The target is a DUF2283 domain-containing protein: MEGLKNLVVEDLSKLWIEYDRNTDTLYINFGEGEPDESVLIGDNVIANIREGRLISIIVTDFSRLAGL

The starting nanobody, numbered sequentially along its chain, is: EVQLVESGGGLVQPGGSLRLSCAASGVISNIYRMGWFRQAPGKGREFVATHGRVRGGSRTNYADSVKGRFTISRDNAGNSVYLQMNSLRAEDTAVYYCLFLGPRPGGPSGSALYWGQGTQVTVSS

In silico complex, binder last:
């Protein structure tokens, strides 16, 4: 998780959140564009980064984490 | 619609080897990260191995429980990913899912994670 220290969120005005029940995956989107980095944090969180800015987070196995 | 199809699972004795394959059907214009997760009965999907783009190249990550025994690779010409599993143990028994991370269909905004249907790996005497 140290790899995400000091990341800058791209643009909070573009925030949207979507839960996909079929795959139990939460998508949190902060920005646009194609990521130039895609980092796995722990076992189930993927952070997508473009030019040093965090543009999205994807959480797998989300219902288990949220107690659902 | 993009579909991922795993193959190569089966029944194997402890100490044996299997090679899993995963192929994408449909159009994925760009792949940011690909990999393998597994799920044993009554558990969540556990990270096994991933390969994805990072600044300056790519990075491969393995779960500690599989390091030195499992190797992820990809087909340079296509949308396929492989998992070579050596020195298999009973605790490796699970359904193995491949995943691809790529552009969300229907727009440039965000990413979508695509999962396969799973292939069973059973390690038993």
């Amino acid at each position: 998780m140290e790899g995400l220290k000091n990341l800058v969120v791209e643009d909070l005005s573009k925030l949207w959140i979507e839960y996909d029940r079929n795959t139990d995956t939460l998508y949190i989107n902060f920005g646009e564009g194609e990521p130039d980095e895609s980092v796995l944090i722990g076992d189930n969180v993927i952070a997508n980064i473009r030019e040093g800015r965090l543009i999205s987070i994807i959480v797998t196995d989300f219902s288990r984490l949220a107690g659902l | 619609e993009v579909q991922l199809v795993e193959s190569g699972g089966g029944l194997v004795q402890p100490g044996g080897s299997l090679r899993l394959s995963c192929a994408a059907s449909g159009v994925i214009s760009n792949i940011y990260r690909m990999g393998w997760f597994r799920q044993a009965p009554g558990k969540g999907r556990e990270f096994v191995a991933t390969h994805g783009r990072v600044r300056g190249g790519s990075r491969t990550n393995y779960a500690d429980s599989v390091k030195g025994r499992f190797t992820i690779s990809r087909d340079n010409a296509g949308n396929s990913v492989y998992l070579q599993m050596n020195s298999l143990r009973a605790e490796d028994t699970a359904v193995y899912y491949c995943l691809f991370l790529g552009p969300r269909p229907g727009g440039p905004s965000g990413s979508a994670l695509y999962w396969g249907q799973g292939t069973q790996v059973t390690v038993s005497s």

Nothing here is measured: all structures and binding effects are computational predictions.

We begin with Y32L in the binder's CDR1, where Tyr32 has no assignable contacts because the starting design cannot be placed reliably. Under Y32L, predicted binding is better. Leu32 rests against target Pro35 and Asp36, perhaps fitting where an aromatic ring is too bulky. This variant becomes the parent, the best design so far, on which substitutions are made and judged.

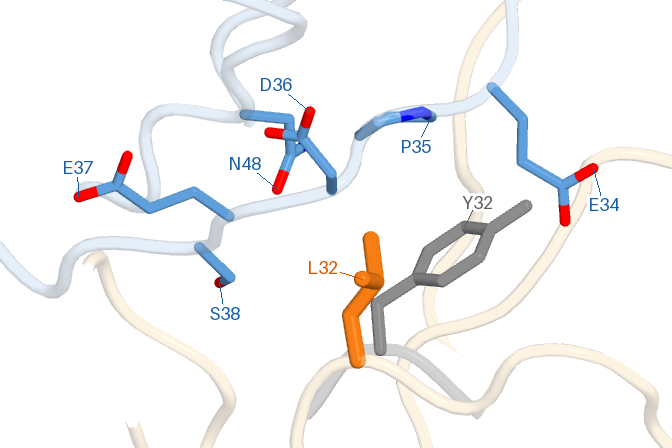
Y32L near target Pro35 and Asp36, with the old side chain gray, the new one orange and target residues blue. Here and below, any dashes link polar atoms that lie close in one sampled model; the text follows the consensus of the predictions, so the two can differ.

R33M and L113P replace Arg33 in CDR1, which hydrogen-bonds to target Ser38, and Leu113 in CDR3, which touches target Ile46 and Ile58 and bonds through its backbone to Tyr27. Binding is expected to increase, and both substitutions are kept. Met33 lies along target Ser38, Val39 and Leu40, while Pro113 meets Thr25, Tyr27, Ile58 and Thr60. Broader nonpolar packing on these strands may outweigh the backbone hydrogen bonds lost in CDR2, though neither substitution can be credited alone.

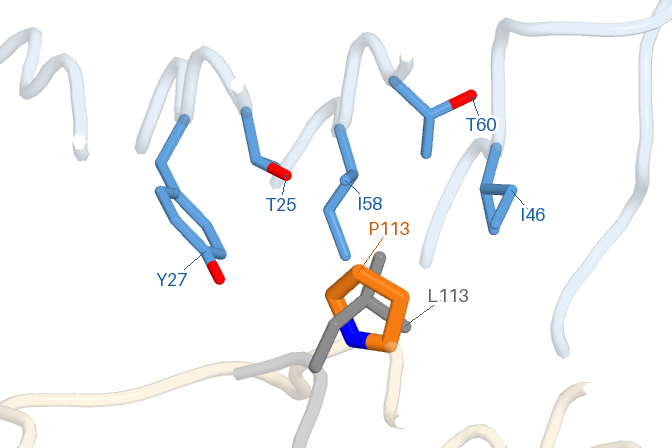
L113P among target Thr25, Tyr27, Ile46, Ile58 and Thr60.

P108S and P113A remove the CDR3 prolines that sit against target Trp16 and the Tyr27 patch, respectively. Given these substitutions, the binder is predicted to bind worse. Ser108 finds no steady partner, and Ala113 contacts only target Tyr27. The proline rings probably supply both packing surface and loop stiffness.

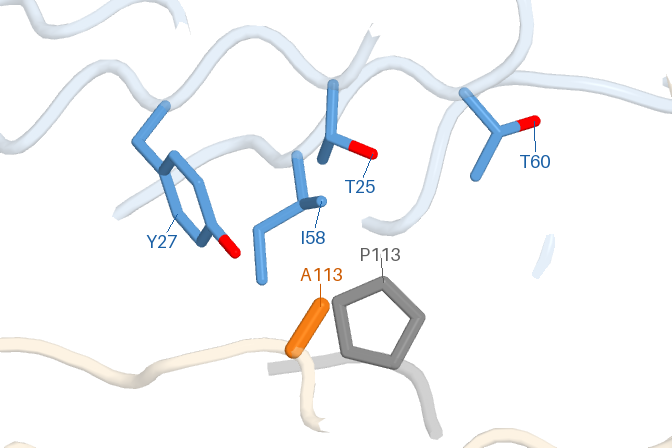
P113A beside target Thr25, Tyr27, Ile58 and Thr60.

G52A and S111Y change Gly52 in CDR2, which has no steady contact, and Ser111 in CDR3, which hydrogen-bonds to target Asn48. Under this pair, modelled binding is far better, and both join the parent. Tyr111 hydrogen-bonds to target Glu34 and packs against it and Pro35. Ala52 only grazes target Ser38, but binder Arg53 and Arg55 now pair their backbones with target Ser38 and Asp36. The gain may reflect tyrosine's reach, a steadier CDR2, or both.

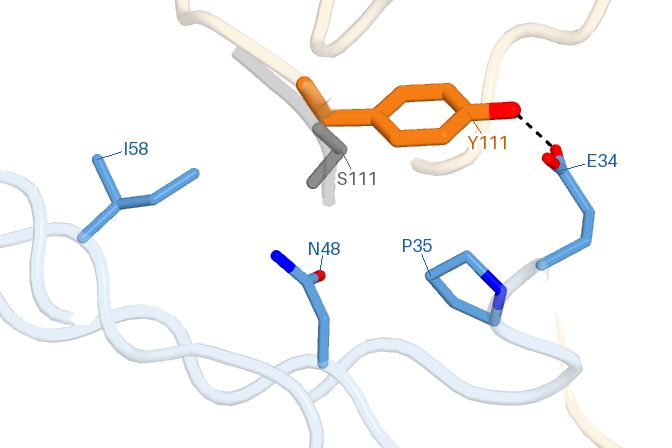
S111Y near target Glu34, Pro35 and Asn48.

Y111S and P113L restore the starting residues at the positions facing the target's Glu34 loop and Tyr27 patch. Binding is expected to decrease relative to the parent. Ser111 returns to target Asn48, and Leu113 makes only a backbone hydrogen bond to target Tyr27. These polar contacts apparently cannot replace the lost ring packing.

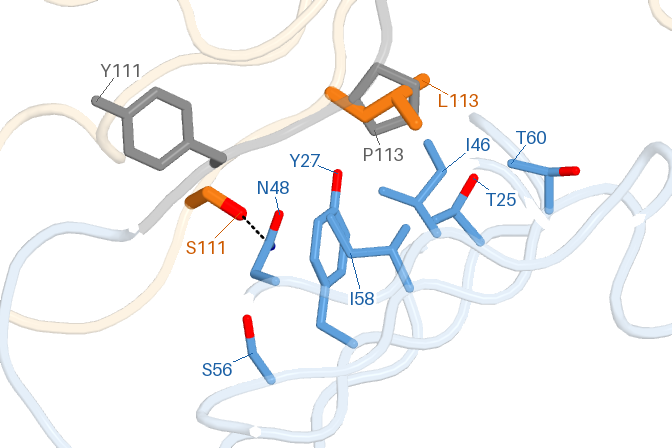
P113L and Y111S with target Tyr27, Asn48, Ile58 and Thr60.

L32N and R104L alter Leu32, which rests on target Pro35, and Arg104 in CDR3, which forms a salt bridge with target Glu18 and leans on Tyr27. With these changes, the binder is predicted to bind worse. Asn32 hydrogen-bonds to target Ser38 and the Pro35 backbone, Leu104 scarcely reaches Tyr27, and binder Arg55 loses its backbone pairing. Polar groups must shed water to bind, so the new hydrogen bonds may gain too little to cover the losses.

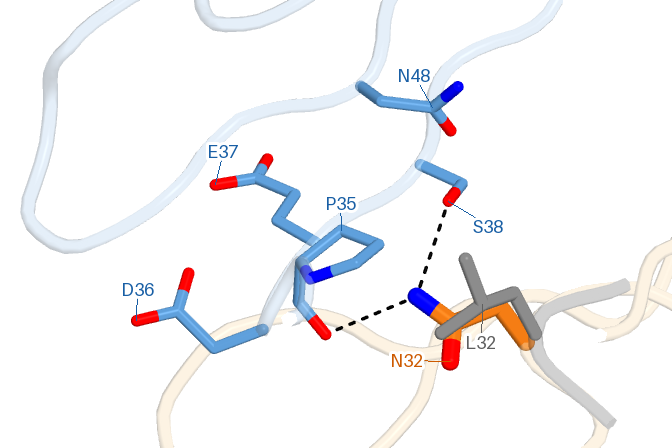
L32N beside target Pro35, Asp36 and Ser38.

M33N replaces the methionine that now spans target Ser38, Val39, Leu40 and Ile46. Under M33N, predicted binding is far worse. No reliable binding arrangement remains. This single substitution isolates position 33, and suggests that a short, polar amide cannot cover this largely hydrophobic surface as a long, flexible methionine does.

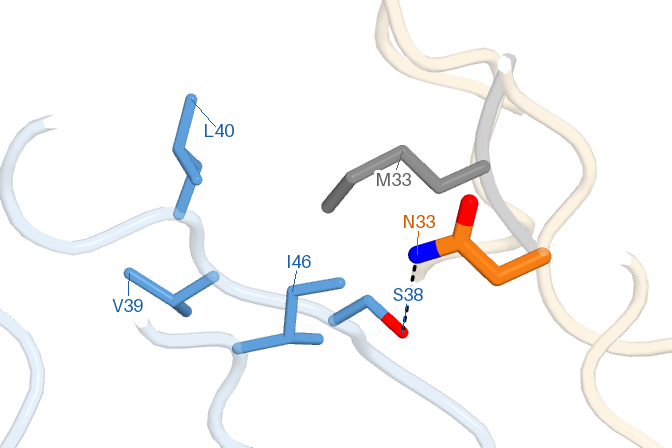
M33N with target Ser38, Val39, Leu40 and Ile46.

In CDR3, L99K and P108N change Leu99, which brushes target Ile46, and Pro108, which lies against target Trp16. Binding is expected to fall far below the parent's. The binder can no longer be placed with confidence. Burying a lysine charge near Ile46 is a plausible cause, but losing the proline may also contribute.

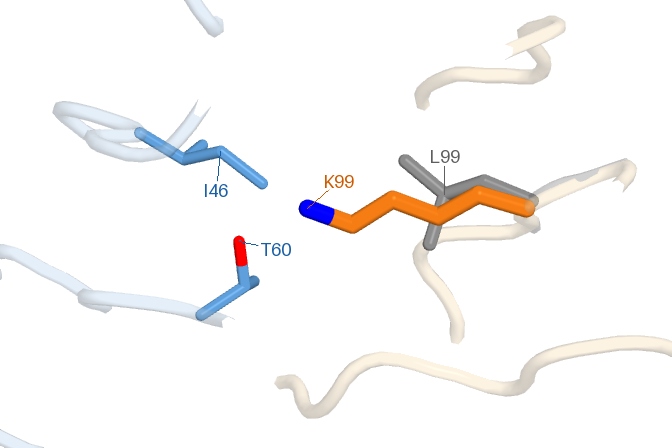
L99K, overlaid on the parent's pose, near target Ile46 and Thr60.

R59Y in CDR2 and R104G remove the arginines that form salt bridges with target Glu37 and Glu18, respectively. Given this pair, the binder is predicted to bind worse. Neither new residue holds a steady contact, and binder Arg55 loses its backbone pairing. Weaker charge complementarity with this acidic target is one possible reason.

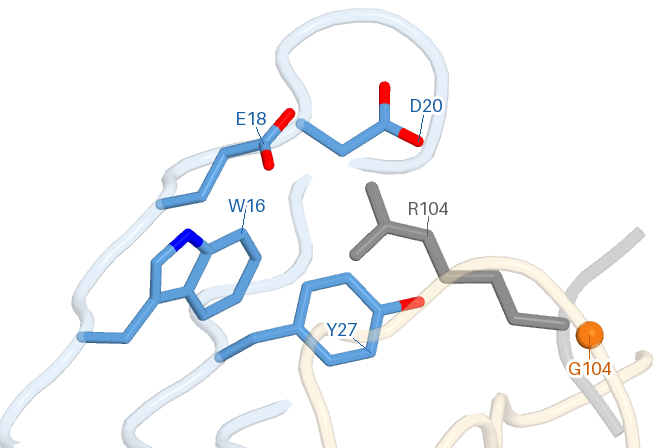
R104G near target Trp16, Glu18, Asp20 and Tyr27.

L32D and R104Q revisit the leucine on target Pro35 and the arginine on target Glu18 and Tyr27. Under these substitutions, computed binding is far worse. With no dependable pose there are no contacts to inspect, but Asp32 would bring negative charge close to target Asp36 and Glu37, which may repel it.

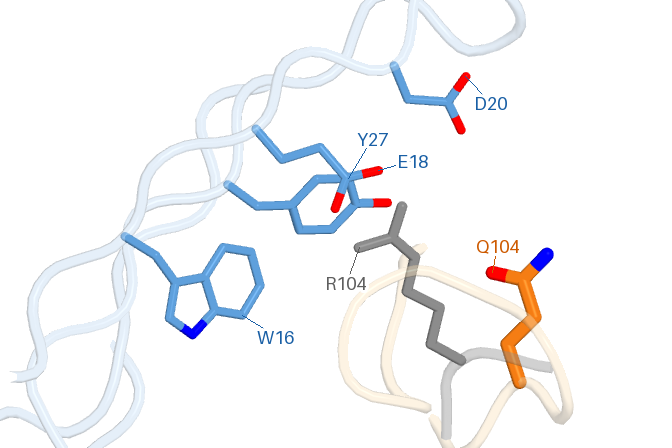
R104Q, overlaid on the parent's pose, near target Glu18 and Tyr27.

A112F enlarges a CDR3 alanine that sits against target Tyr27. Binding is expected to decrease sharply relative to the parent. Phe112 reaches target Trp16 as well as Tyr27, yet binder Met33 loses target Val39 and Leu40, and binder Phe37 also leaves Leu40. The bulky ring seems to shift the binder, gaining local contact at the expense of the hydrophobic center.

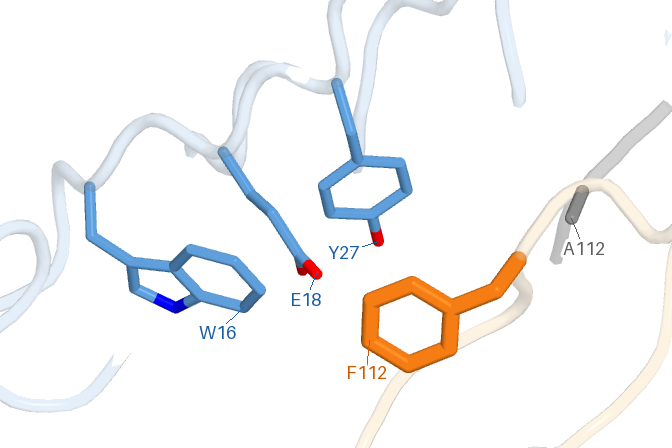
A112F beside target Trp16, Glu18 and Tyr27.

In CDR2, T50M and R59E replace Thr50, packed against target Leu40, and Arg59, paired with target Glu37. With both changes, the binder is predicted to bind far worse. Met50 only skims Leu40 despite its length, and Glu59 has no steady partner. Repulsion from Glu37, a poor methionine fit, or both could be responsible.

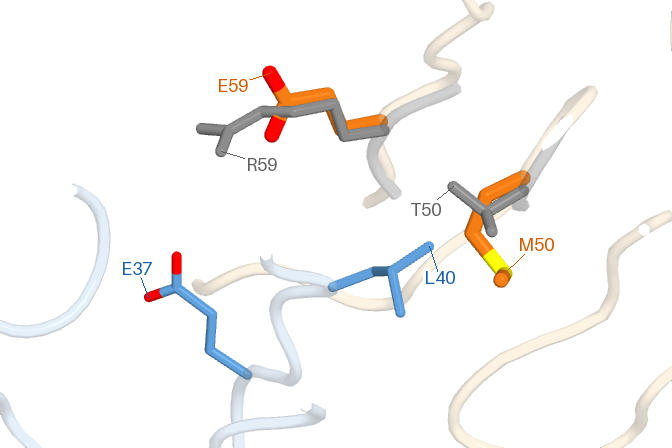
T50M and R59E with target Glu37 and Leu40.

R104A, on its own, trims the arginine that contacts target Glu18 and Tyr27. Under R104A, predicted binding is about the same, and the parent is retained. Ala104 makes no lasting contact, but binder Pro108 now packs against Glu18 and Tyr27, possibly compensating. The salt bridge thus appears dispensable, which points toward positions 32 and 59 in the earlier pairs, although those carried different residues at 104.

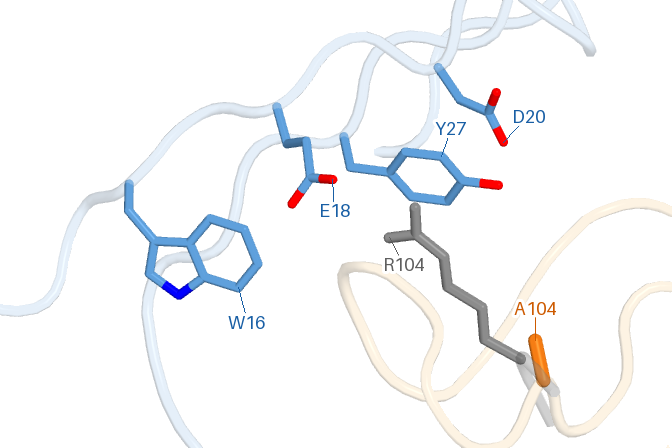
R104A near target Trp16, Glu18, Asp20 and Tyr27.

A52V and R104H change the alanine grazing target Ser38 and that same arginine on Glu18 and Tyr27. Binding is expected to decrease relative to the parent. Val52 still only brushes Ser38, His104 has no stable contact, and binder Arg53 and Arg55 lose their backbone pairing with the target. Since position 104 tolerates alanine, branched valine disturbing CDR2 is the likelier explanation.

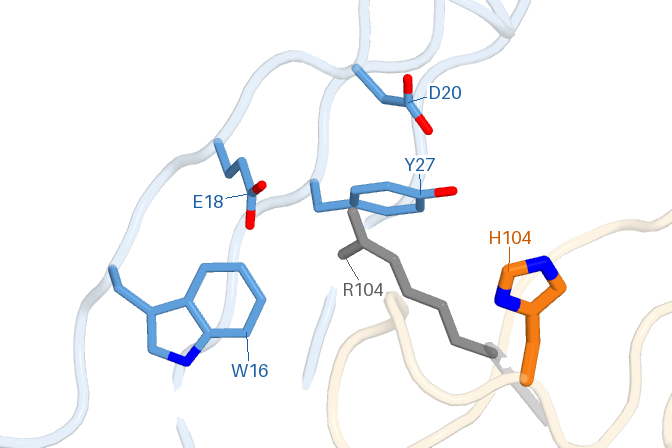
R104H near target Trp16, Glu18, Asp20 and Tyr27.

R53Y and V54I alter Arg53, which lies on target Asp36 and pairs backbones with Ser38, and Val54, which touches target Glu37. Given these substitutions, the binder is predicted to bind worse. Ile54 keeps the Glu37 contact, but Tyr53 meets the strand only lightly, and binder Arg55 loses its backbone bond to Asp36. Tyrosine may suit this acidic stretch less well than arginine, though the two effects are not separated.

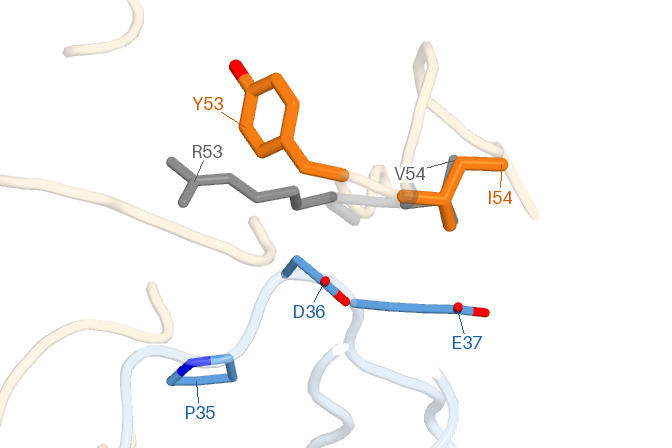
R53Y and V54I beside target Pro35, Asp36 and Glu37.

L99A shortens the leucine in marginal contact with target Ile46. Under L99A, modelled binding is worse. Ala99 has no steady target contact. So small a contact change hardly explains the result; leucine may also support neighboring binder residues.

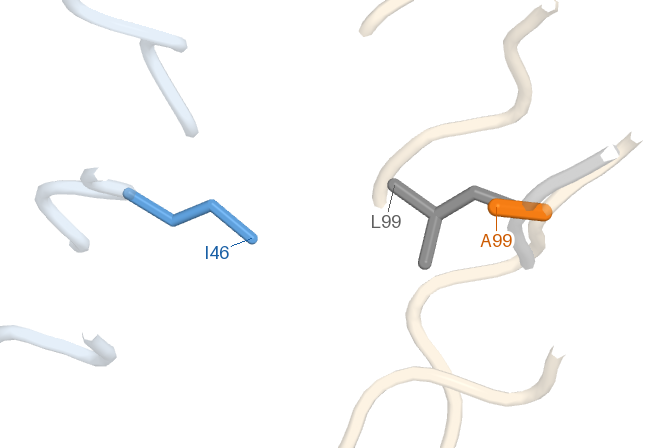
L99A near target Ile46.

The best design overall carries Y32L, R33M, G52A, S111Y and L113P, and is predicted to bind far better than the start, with a confidently modelled interface: EVQLVESGGGLVQPGGSLRLSCAASGVISNILMMGWFRQAPGKGREFVATHARVRGGSRTNYADSVKGRFTISRDNAGNSVYLQMNSLRAEDTAVYYCLFLGPRPGGPSGYAPYWGQGTQVTVSS

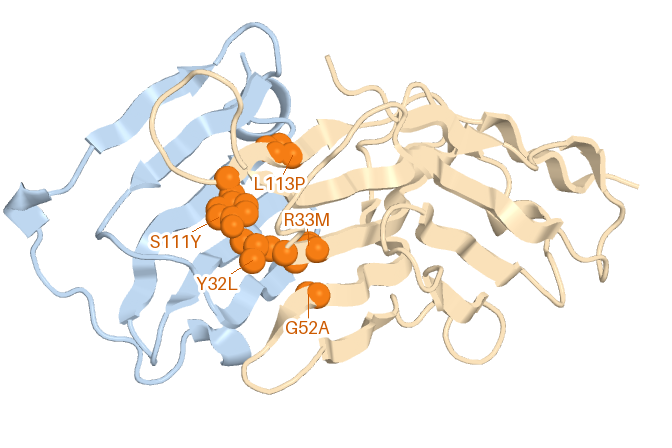
The final complex, with the target pale blue, the binder pale orange and side chains that differ from the start as orange spheres.

The predictions favor a binder that covers the target's hydrophobic strands closely. That means a long nonpolar side chain at binder position 33 over target Leu40 and Ile46, supported by binder Phe37, Phe47, Thr50 and Leu101, with leucine retained at 99. In CDR3, they favor a small residue at 112 and proline at 113 against target Tyr27, and probably proline at 108 against Trp16. Around target Glu34 and Pro35, the preferred binder residues are leucine at 32 and tyrosine at 111.

Along target Asp36 to Ser38, they favor backbone pairing with CDR2, with alanine at 52 and arginines at 53, 55 and 59, whereas the binder's Arg104 appears optional. They argue against a short polar residue at 33 and bulk at 112 and, less certainly because those substitutions came in pairs, against polar or acidic residues at 32, branching at 52, negative charge at 59 and lysine at 99.